# Substitutions in a nanobody modelled against a Rieske domain-containing protein

The target is a Rieske domain-containing protein from Gammaproteobacteria.

Target sequence: MAEFVKVCALSDLVADAGVAALINNQQVALFYIAKQVYAVGNLDPIRESNVMSRGMTGDAQGQLYVASPLHKERYSLISGECLDKPGYHLPVYASKIEAEQVWVAV

Starting nanobody (VHH), numbered sequentially along the chain: QLQLVESGGGLVQAGGSLRLSCTASGSTDNAGWFRQGPGKEREFVAYILYANGNTYYADSVKGRFTISRDNAKNTLYLQMNSLKSEDTAVYYCAATSPGSVYKLVWGKGTRVTVSS

Structure prediction before any mutation:
């Protein structure tokens, strides 16, 4: 079972934008949207580049997503599923805010 | 390789309840339910994270559906209460395995029909 690791202060995040973090040797993209933190893999699996923290966020059909800056393919911040290209997927990690700190389990 | 089999679908009257099950051939990590209604694209229903058990629901089912899991039985559940005709769909489970977080494995689906 993955353990939660303290990553950063909540104030280190920018609303509606991504921040990259290295957690247990994994690059993770963190998004702070509507007072919740979402954590996904930073690797764009289509291009094999660590860019997802630079992606634009949005909402489609009730799902929050991040769009890769390289291809604009959208990945769900909940399930990790690519909405535009079947078969591609981001890892999704549990996250929480406690005492104004961000914790992630990788 | 990981295989998922859904069961529990059927015909139910509006206002009724059903519980869907998804049995995995091995351990799963994060898992969830999706559905595809007639003439529609597949849509997200519910998801549960392995690490802390956090759950997520589509707005259309929030308060009516409950996702849960029994790790000892490698089984994922969807309790569906207060069913509406709009819930008519083929329901699919999907999961990742602990060794391959980049691949979402899908079941073949179970049909739910909600009659008025």
């Amino acid at each position: 079972m993955a353990e939660f690791v303290k990553v950063c202060a909540l104030s280190d995040l920018v609303a509606d934008a991504g921040v990259a973090a290295l957690i247990n040797n994994q690059q993770v993209a963190l998004f702070y949207i509507a007072k919740q933190v979402y954590a996904v893999g930073n690797l764009d699996p289509i291009r094999e580049s660590n860019v997802m923290s630079r992606g634009m966020t949005g909402d489609a059909q009730g799902q929050l997503y991040v769009a890769s800056p390289l291809h604009k393919e959208r990945y769900s911040l909940i399930s990790g599923e690519c909405l535009d290209k079947p078969g591609y997927h981001l890892p999704v990690y549990a996250s929480k805010i406690e005492a104004e700190q961000v914790w992630v389990a990788v | 390789q990981l295989q998922l089999v859904e069961s529990g679908g059927g015909l139910v009257q509006a206002g009724g309840s059903l519980r869907l099950s998804c049995t995995a051939s091995g351990s799963t990590d994060n898992a969830g339910w999706f559905r595809q209604g007639p003439g529609k694209e597949r849509e997200f229903v519910a998801y549960i994270l392995y690490a802390n058990g956090n759950t997520y629901y589509a707005d259309s089912v929030k308060g009516r559906f409950t996702i849960s899991r029994d790790n000892a039985k490698n089984t994922l559940y969807l309790q569906m209460n207060s069913l509406k005709s709009e819930d008519t769909a083929v329901y699919y489970c999907a999961a990742t395995s602990p060794g391959s977080v980049y691949k979402l494995v899908w079941g073949k689906g179970t049909r739910v029909t909600v009659s008025s």

All structures here are computed models, and the binding outcomes drawn from them are predictions rather than measurements.

## 1. Y47R

Binder Y47 rests against target I78 and S79. The predicted effect of Y47R is affinity-reducing, so the starting design remains the running best. The mutant has no reliable pose; a flexible, charged arginine is probably a poorer partner for nonpolar I78 than an aromatic ring.

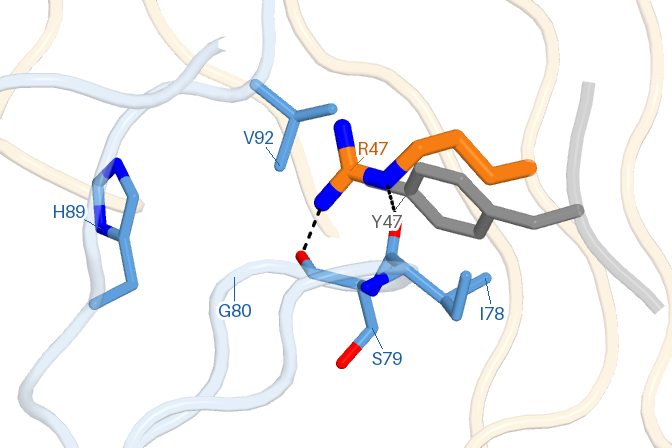
Y47R with target I78, S79, H89 and V92, showing the old side chain in gray, the new one in orange and target residues in blue. Only one of the repeated predictions is pictured each time, with dashes for its possible hydrogen bonds; a bond that most other predictions lack is treated as absent in the text.

## 2. L104M

Binder L104 contacts target H89. The computed verdict on L104M is beneficial, and the mutant becomes the running best. Methionine keeps that contact and also reaches target S79, plausibly because its side chain is longer and unbranched.

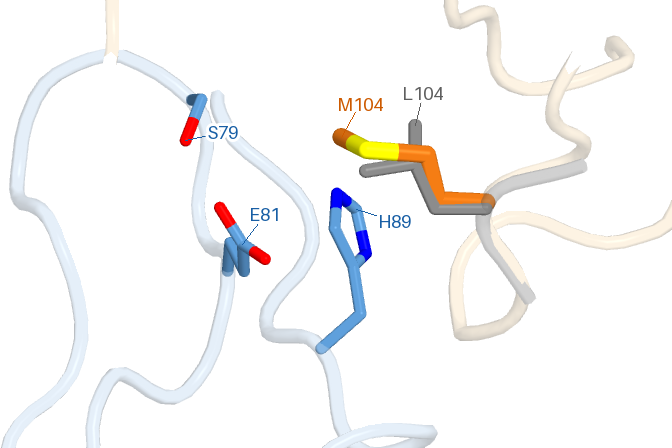
L104M with target S79, E81 and H89.

## 3. Y56M

Binder Y56 lies against target I78. Y56M is expected to leave the nanobody binding far less tightly and is dropped. No dependable pose emerges, but the result suggests that I78 is better covered by a broad ring than by a narrow, mobile chain.

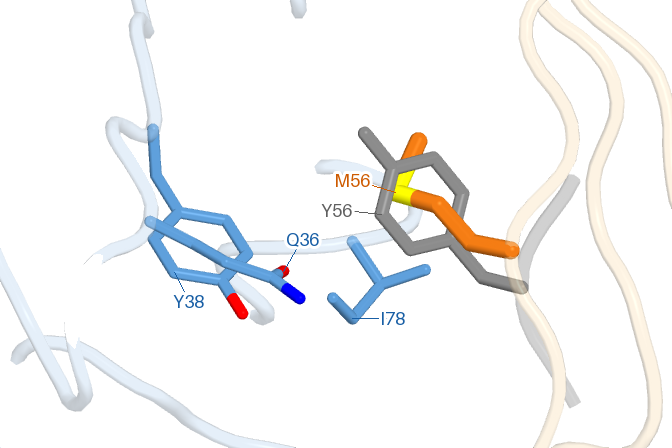
Y56M with target Q36, Y38 and I78.

## 4. Y47S

Serine replaces binder Y47, the ring beside target I78 and S79. Here Y47S sharply lowers predicted binding and is not kept. The mutant's placement is uncertain; serine is probably too small to supply the packing surface of tyrosine.

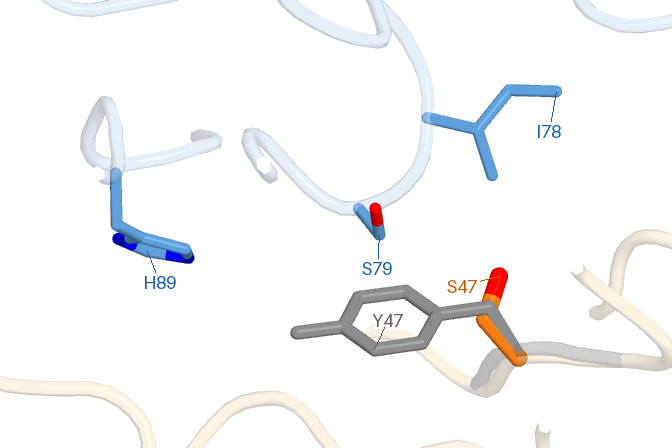
Y47S laid onto the earlier design's pose, with target I78, S79 and H89.

## 5. N52V

Binder N52 touches target F4 and A94. N52V is predicted to be strongly affinity-reducing, and the running best stands. The complex is not modelled reliably. Although both target residues are nonpolar, valine branches close to the backbone and may fit this binder loop poorly.

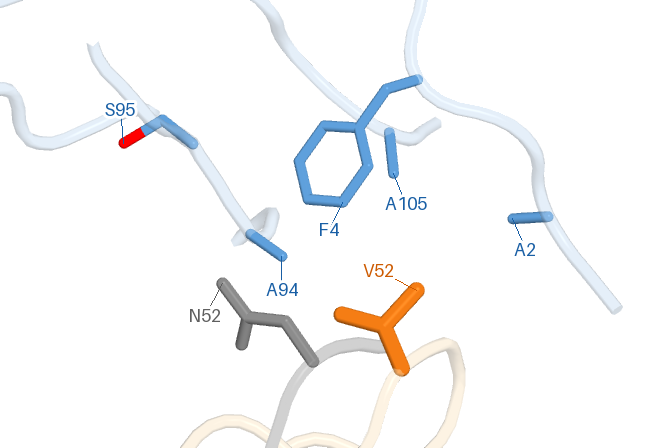
N52V with target F4, A94 and S95.

## 6. V101P

Binder V101 contacts target P91, and its backbone hydrogen-bonds to target H89. The models judge V101P beneficial, and it is carried forward. Proline makes the same contacts, so they do not explain the gain. Its ring may restrain the loop in a shape suited to binding.

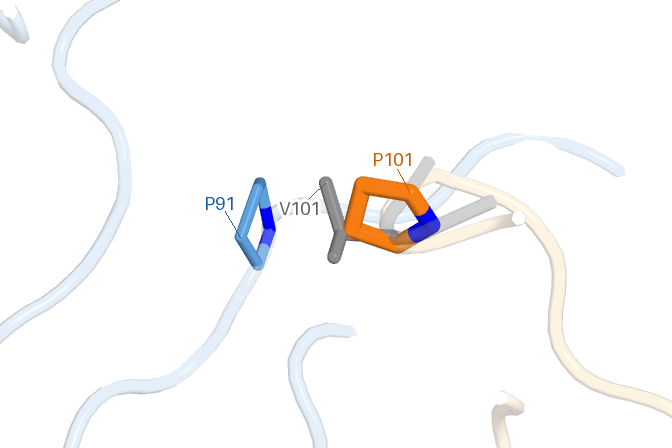
V101P with target P91.

## 7. Y47D

Aspartate takes the place of binder Y47 next to target I78 and S79. Y47D is expected to make binding much weaker and is discarded. No trustworthy pose is available; the likely costs are losing the ring and bringing a charge close to a nonpolar side chain.

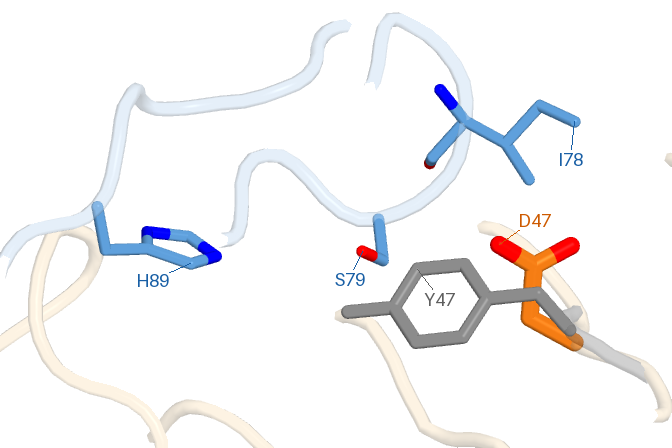
Y47D laid onto the earlier design's pose, with target I78, S79 and H89.

## 8. L49F

Binder L49 sits against target A94. Here L49F lowers modelled binding, so leucine stays. Phenylalanine touches target V92 and Y93 as well as A94, so lost contact is not the explanation. The larger, stiffer ring may be awkward to accommodate.

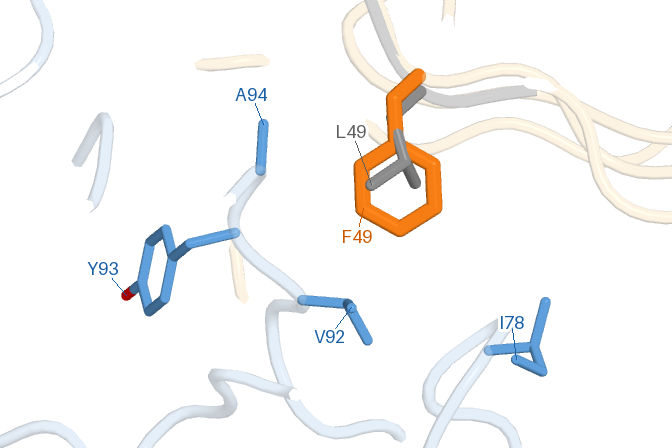
L49F with target I78, V92, Y93 and A94.

## 9. G99S

Binder G99 makes no consistent contact with the target. The prediction for G99S is roughly affinity-neutral, and the running best is unchanged. Serine forms no lasting contact either, which probably explains the tolerance.

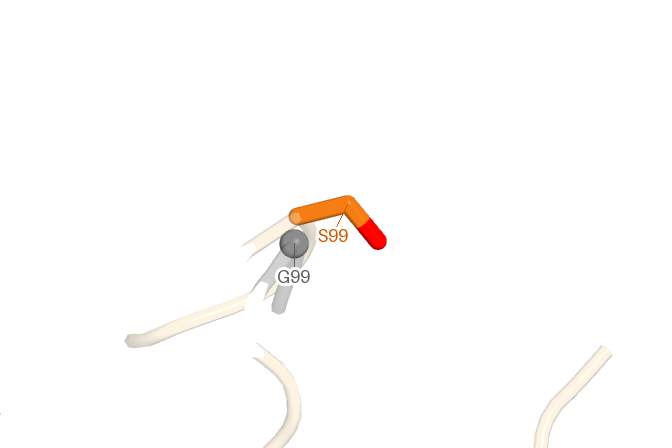
G99S, with no target residue near enough to be drawn.

## 10. N52M

In the running best, binder N52 contacts target F4. The computed verdict on N52M is detrimental, and asparagine is retained. Methionine touches target F4 and K96; elsewhere, binder Y102 gains contact with target L90 while binder T96 loses target H89. The longer side chain may shift how the nanobody sits.

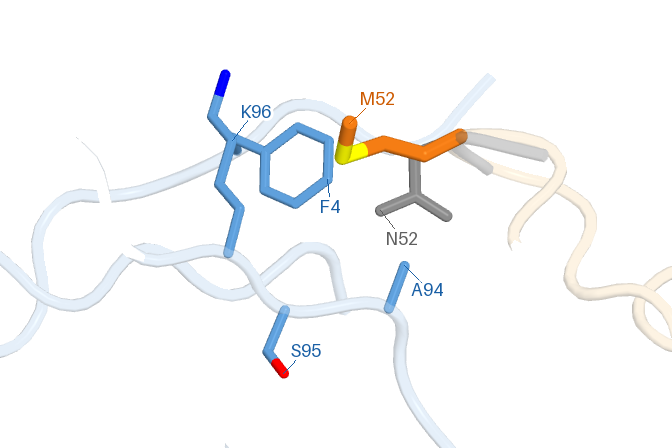
N52M with target F4, A94, S95 and K96.

## 11. A51V

Binder A51 only grazes target M1, A94 and A105. A51V is expected to leave the nanobody binding far less tightly and is rejected. The new contacts cannot be assigned with confidence, but there may be too little room for valine's extra methyl groups.

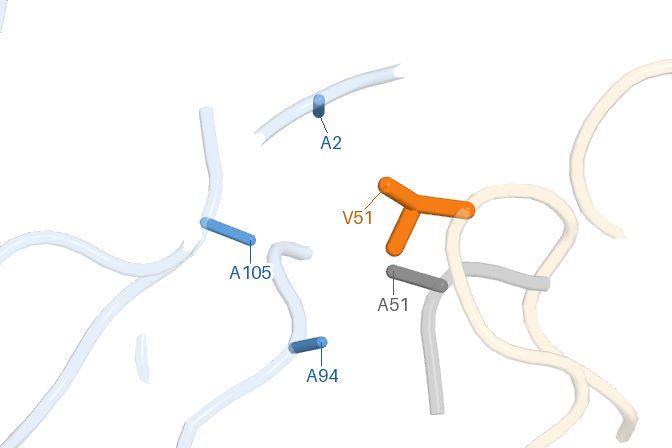
A51V with target A2, A94 and A105.

## 12. Y47M+Y56L

Binder Y47 and Y56 both contact target I78, and Y47 also meets target S79. Here Y47M+Y56L greatly lowers predicted binding, and both tyrosines stay. The pose is unresolved, and the loss cannot be divided between the substitutions. As both new residues are nonpolar, hydrophobicity alone seems insufficient at this patch.

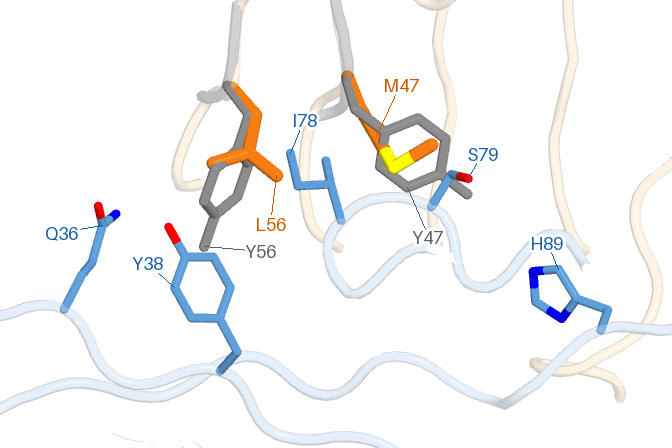
Y47M+Y56L laid onto the earlier design's pose, with target Y38, I78, S79 and H89.

## 13. A51G+M104L

Binder A51 lightly brushes target M1, A94 and A105, while binder M104 contacts target S79 and H89. A51G+M104L is predicted to be strongly affinity-reducing and is not adopted. The mutant lacks a convincing pose. M104L undoes an earlier gain and glycine may loosen its loop, but the effect of A51G is not isolated.

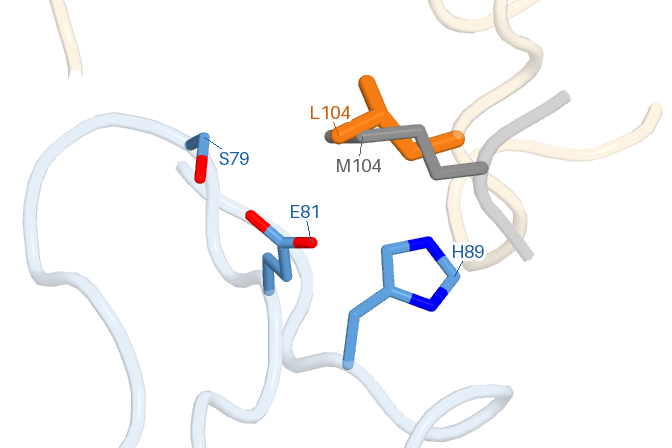
M104L with target S79, E81 and H89.

## 14. T28V+Y102S

Binder T28 has no persistent target contact, whereas binder Y102 lies against target L43, P45 and P91. The modelled verdict on T28V+Y102S is beneficial, and both substitutions enter the running best. V28 also lacks a persistent contact, S102 only skims target H89 and P91, and binder T96 loses its contact with H89. These reduced contacts do not explain the gain, and neither substitution can be credited alone.

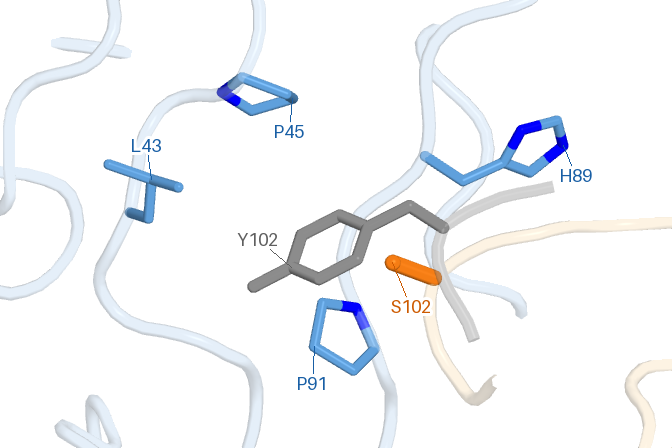
Y102S with target L43, P45, H89 and P91.

## 15. Y47N

Binder Y47 still covers target I78 and S79. Y47N is expected to weaken binding greatly and is set aside. The mutant cannot be placed reliably. Like arginine, serine and aspartate, asparagine lacks the aromatic face that this site appears to prefer.

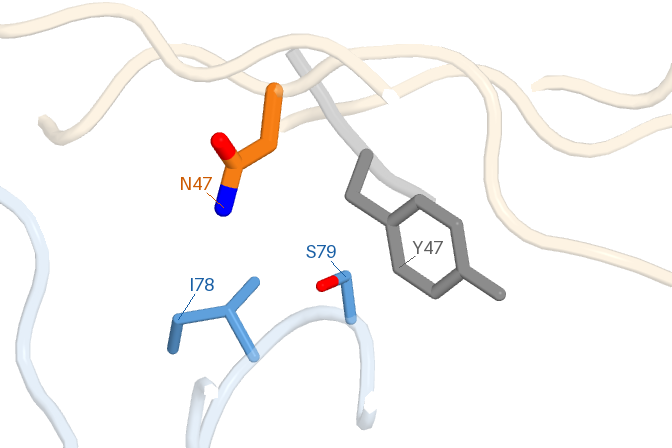
Y47N with target I78 and S79.

## 16. L49T+P101I

Binder L49 contacts target A94, and binder P101 rests on target P91. Here L49T+P101I steeply lowers computed binding, leaving the running best in place. No firm pose results. Threonine offers less nonpolar surface and isoleucine lifts proline's backbone restraint; either or both could be responsible.

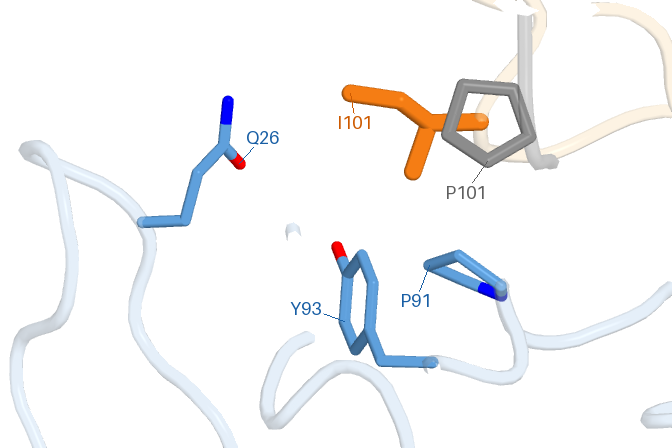
P101I with target Q26, P91 and Y93.

## 17. D29Q

Binder D29 has no stable contact with the target. The predicted effect of D29Q is affinity-enhancing, and the mutant becomes the running best. Q29 hydrogen-bonds to the backbone of target V92, and binder N52 gains a hydrogen bond to the backbone of target S95. Glutamine probably helps because it reaches farther and, unlike charged aspartate, can donate a hydrogen bond.

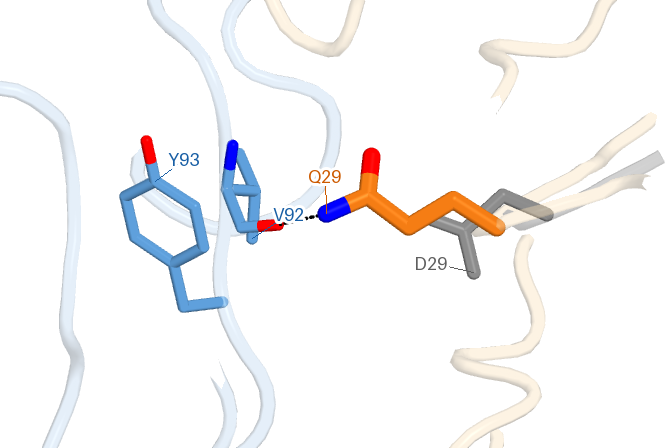
D29Q with target V92 and Y93.

## 18. Q29L+N52S

Binder Q29 and N52 hydrogen-bond to the target backbone at V92 and S95, respectively, and N52 also touches target F4. The models judge Q29L+N52S largely inconsequential, and it is not carried forward. L29 makes only slight contact with V92, as does S52 with target F4, A94 and S95. The contacts do not explain why losing the hydrogen bonds costs so little; the bonds may be dispensable, or the substitutions may offset each other.

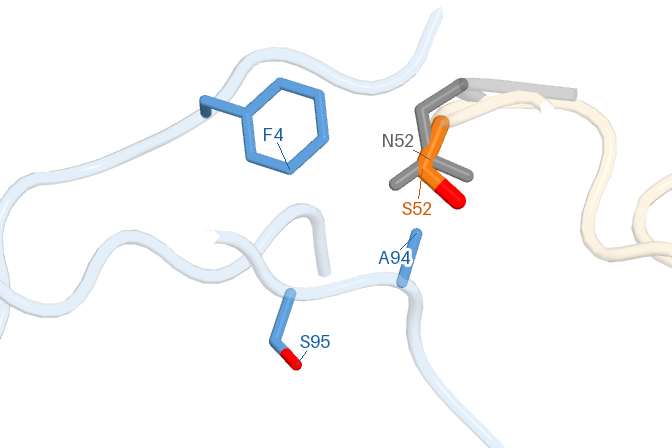
N52S with target F4, A94 and S95.

## The best design and what the predictions favor

The best design in the series is mutant 17, which carries T28V+D29Q+V101P+Y102S+M104L relative to a leucine-containing comparison only in part; relative to the start, its substitutions are T28V+D29Q+V101P+Y102S+L104M. Its predicted binding is far better than that of the starting design, and its interface is modelled with confidence.

Final sequence: QLQLVESGGGLVQAGGSLRLSCTASGSVQNAGWFRQGPGKEREFVAYILYANGNTYYADSVKGRFTISRDNAKNTLYLQMNSLKSEDTAVYYCAATSPGSPSKMVWGKGTRVTVSS

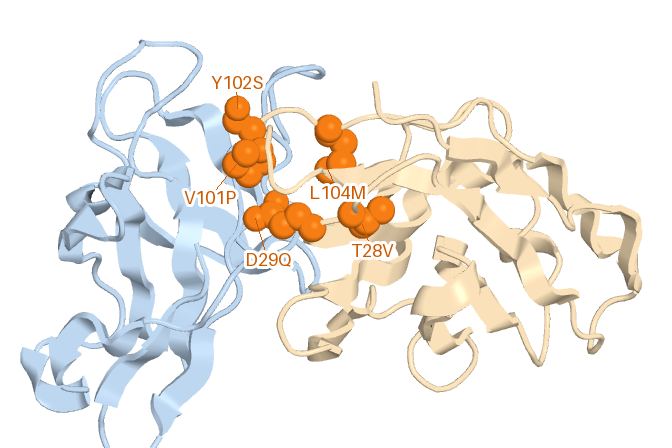
The final complex, with the target in pale blue, the binder in pale orange and side chains that differ from the start as orange spheres.

The predictions favor aromatic cover for target I78, supplied by binder Y47 and Y56. Binder F44 also contacts target I78 and Q63, R42 forms a salt bridge with target E81, and N30 hydrogen-bonds to the backbone of target V92, although no mutant tests these three.

Along target H89 to V92, the models prefer methionine at binder position 104, proline at 101 and glutamine over aspartate at 29. Binder V28 and S102 are supported only as a pair. Near target F4 and A94, they favor modestly sized binder side chains: leucine at 49, alanine at 51 and a small polar residue at 52, either asparagine or, alongside Q29L, serine.

The predictions argue against nonaromatic replacements at binder positions 47 and 56, added bulk at 49 or 51, and valine or methionine at 52. Touching more of the target does not by itself improve predicted binding.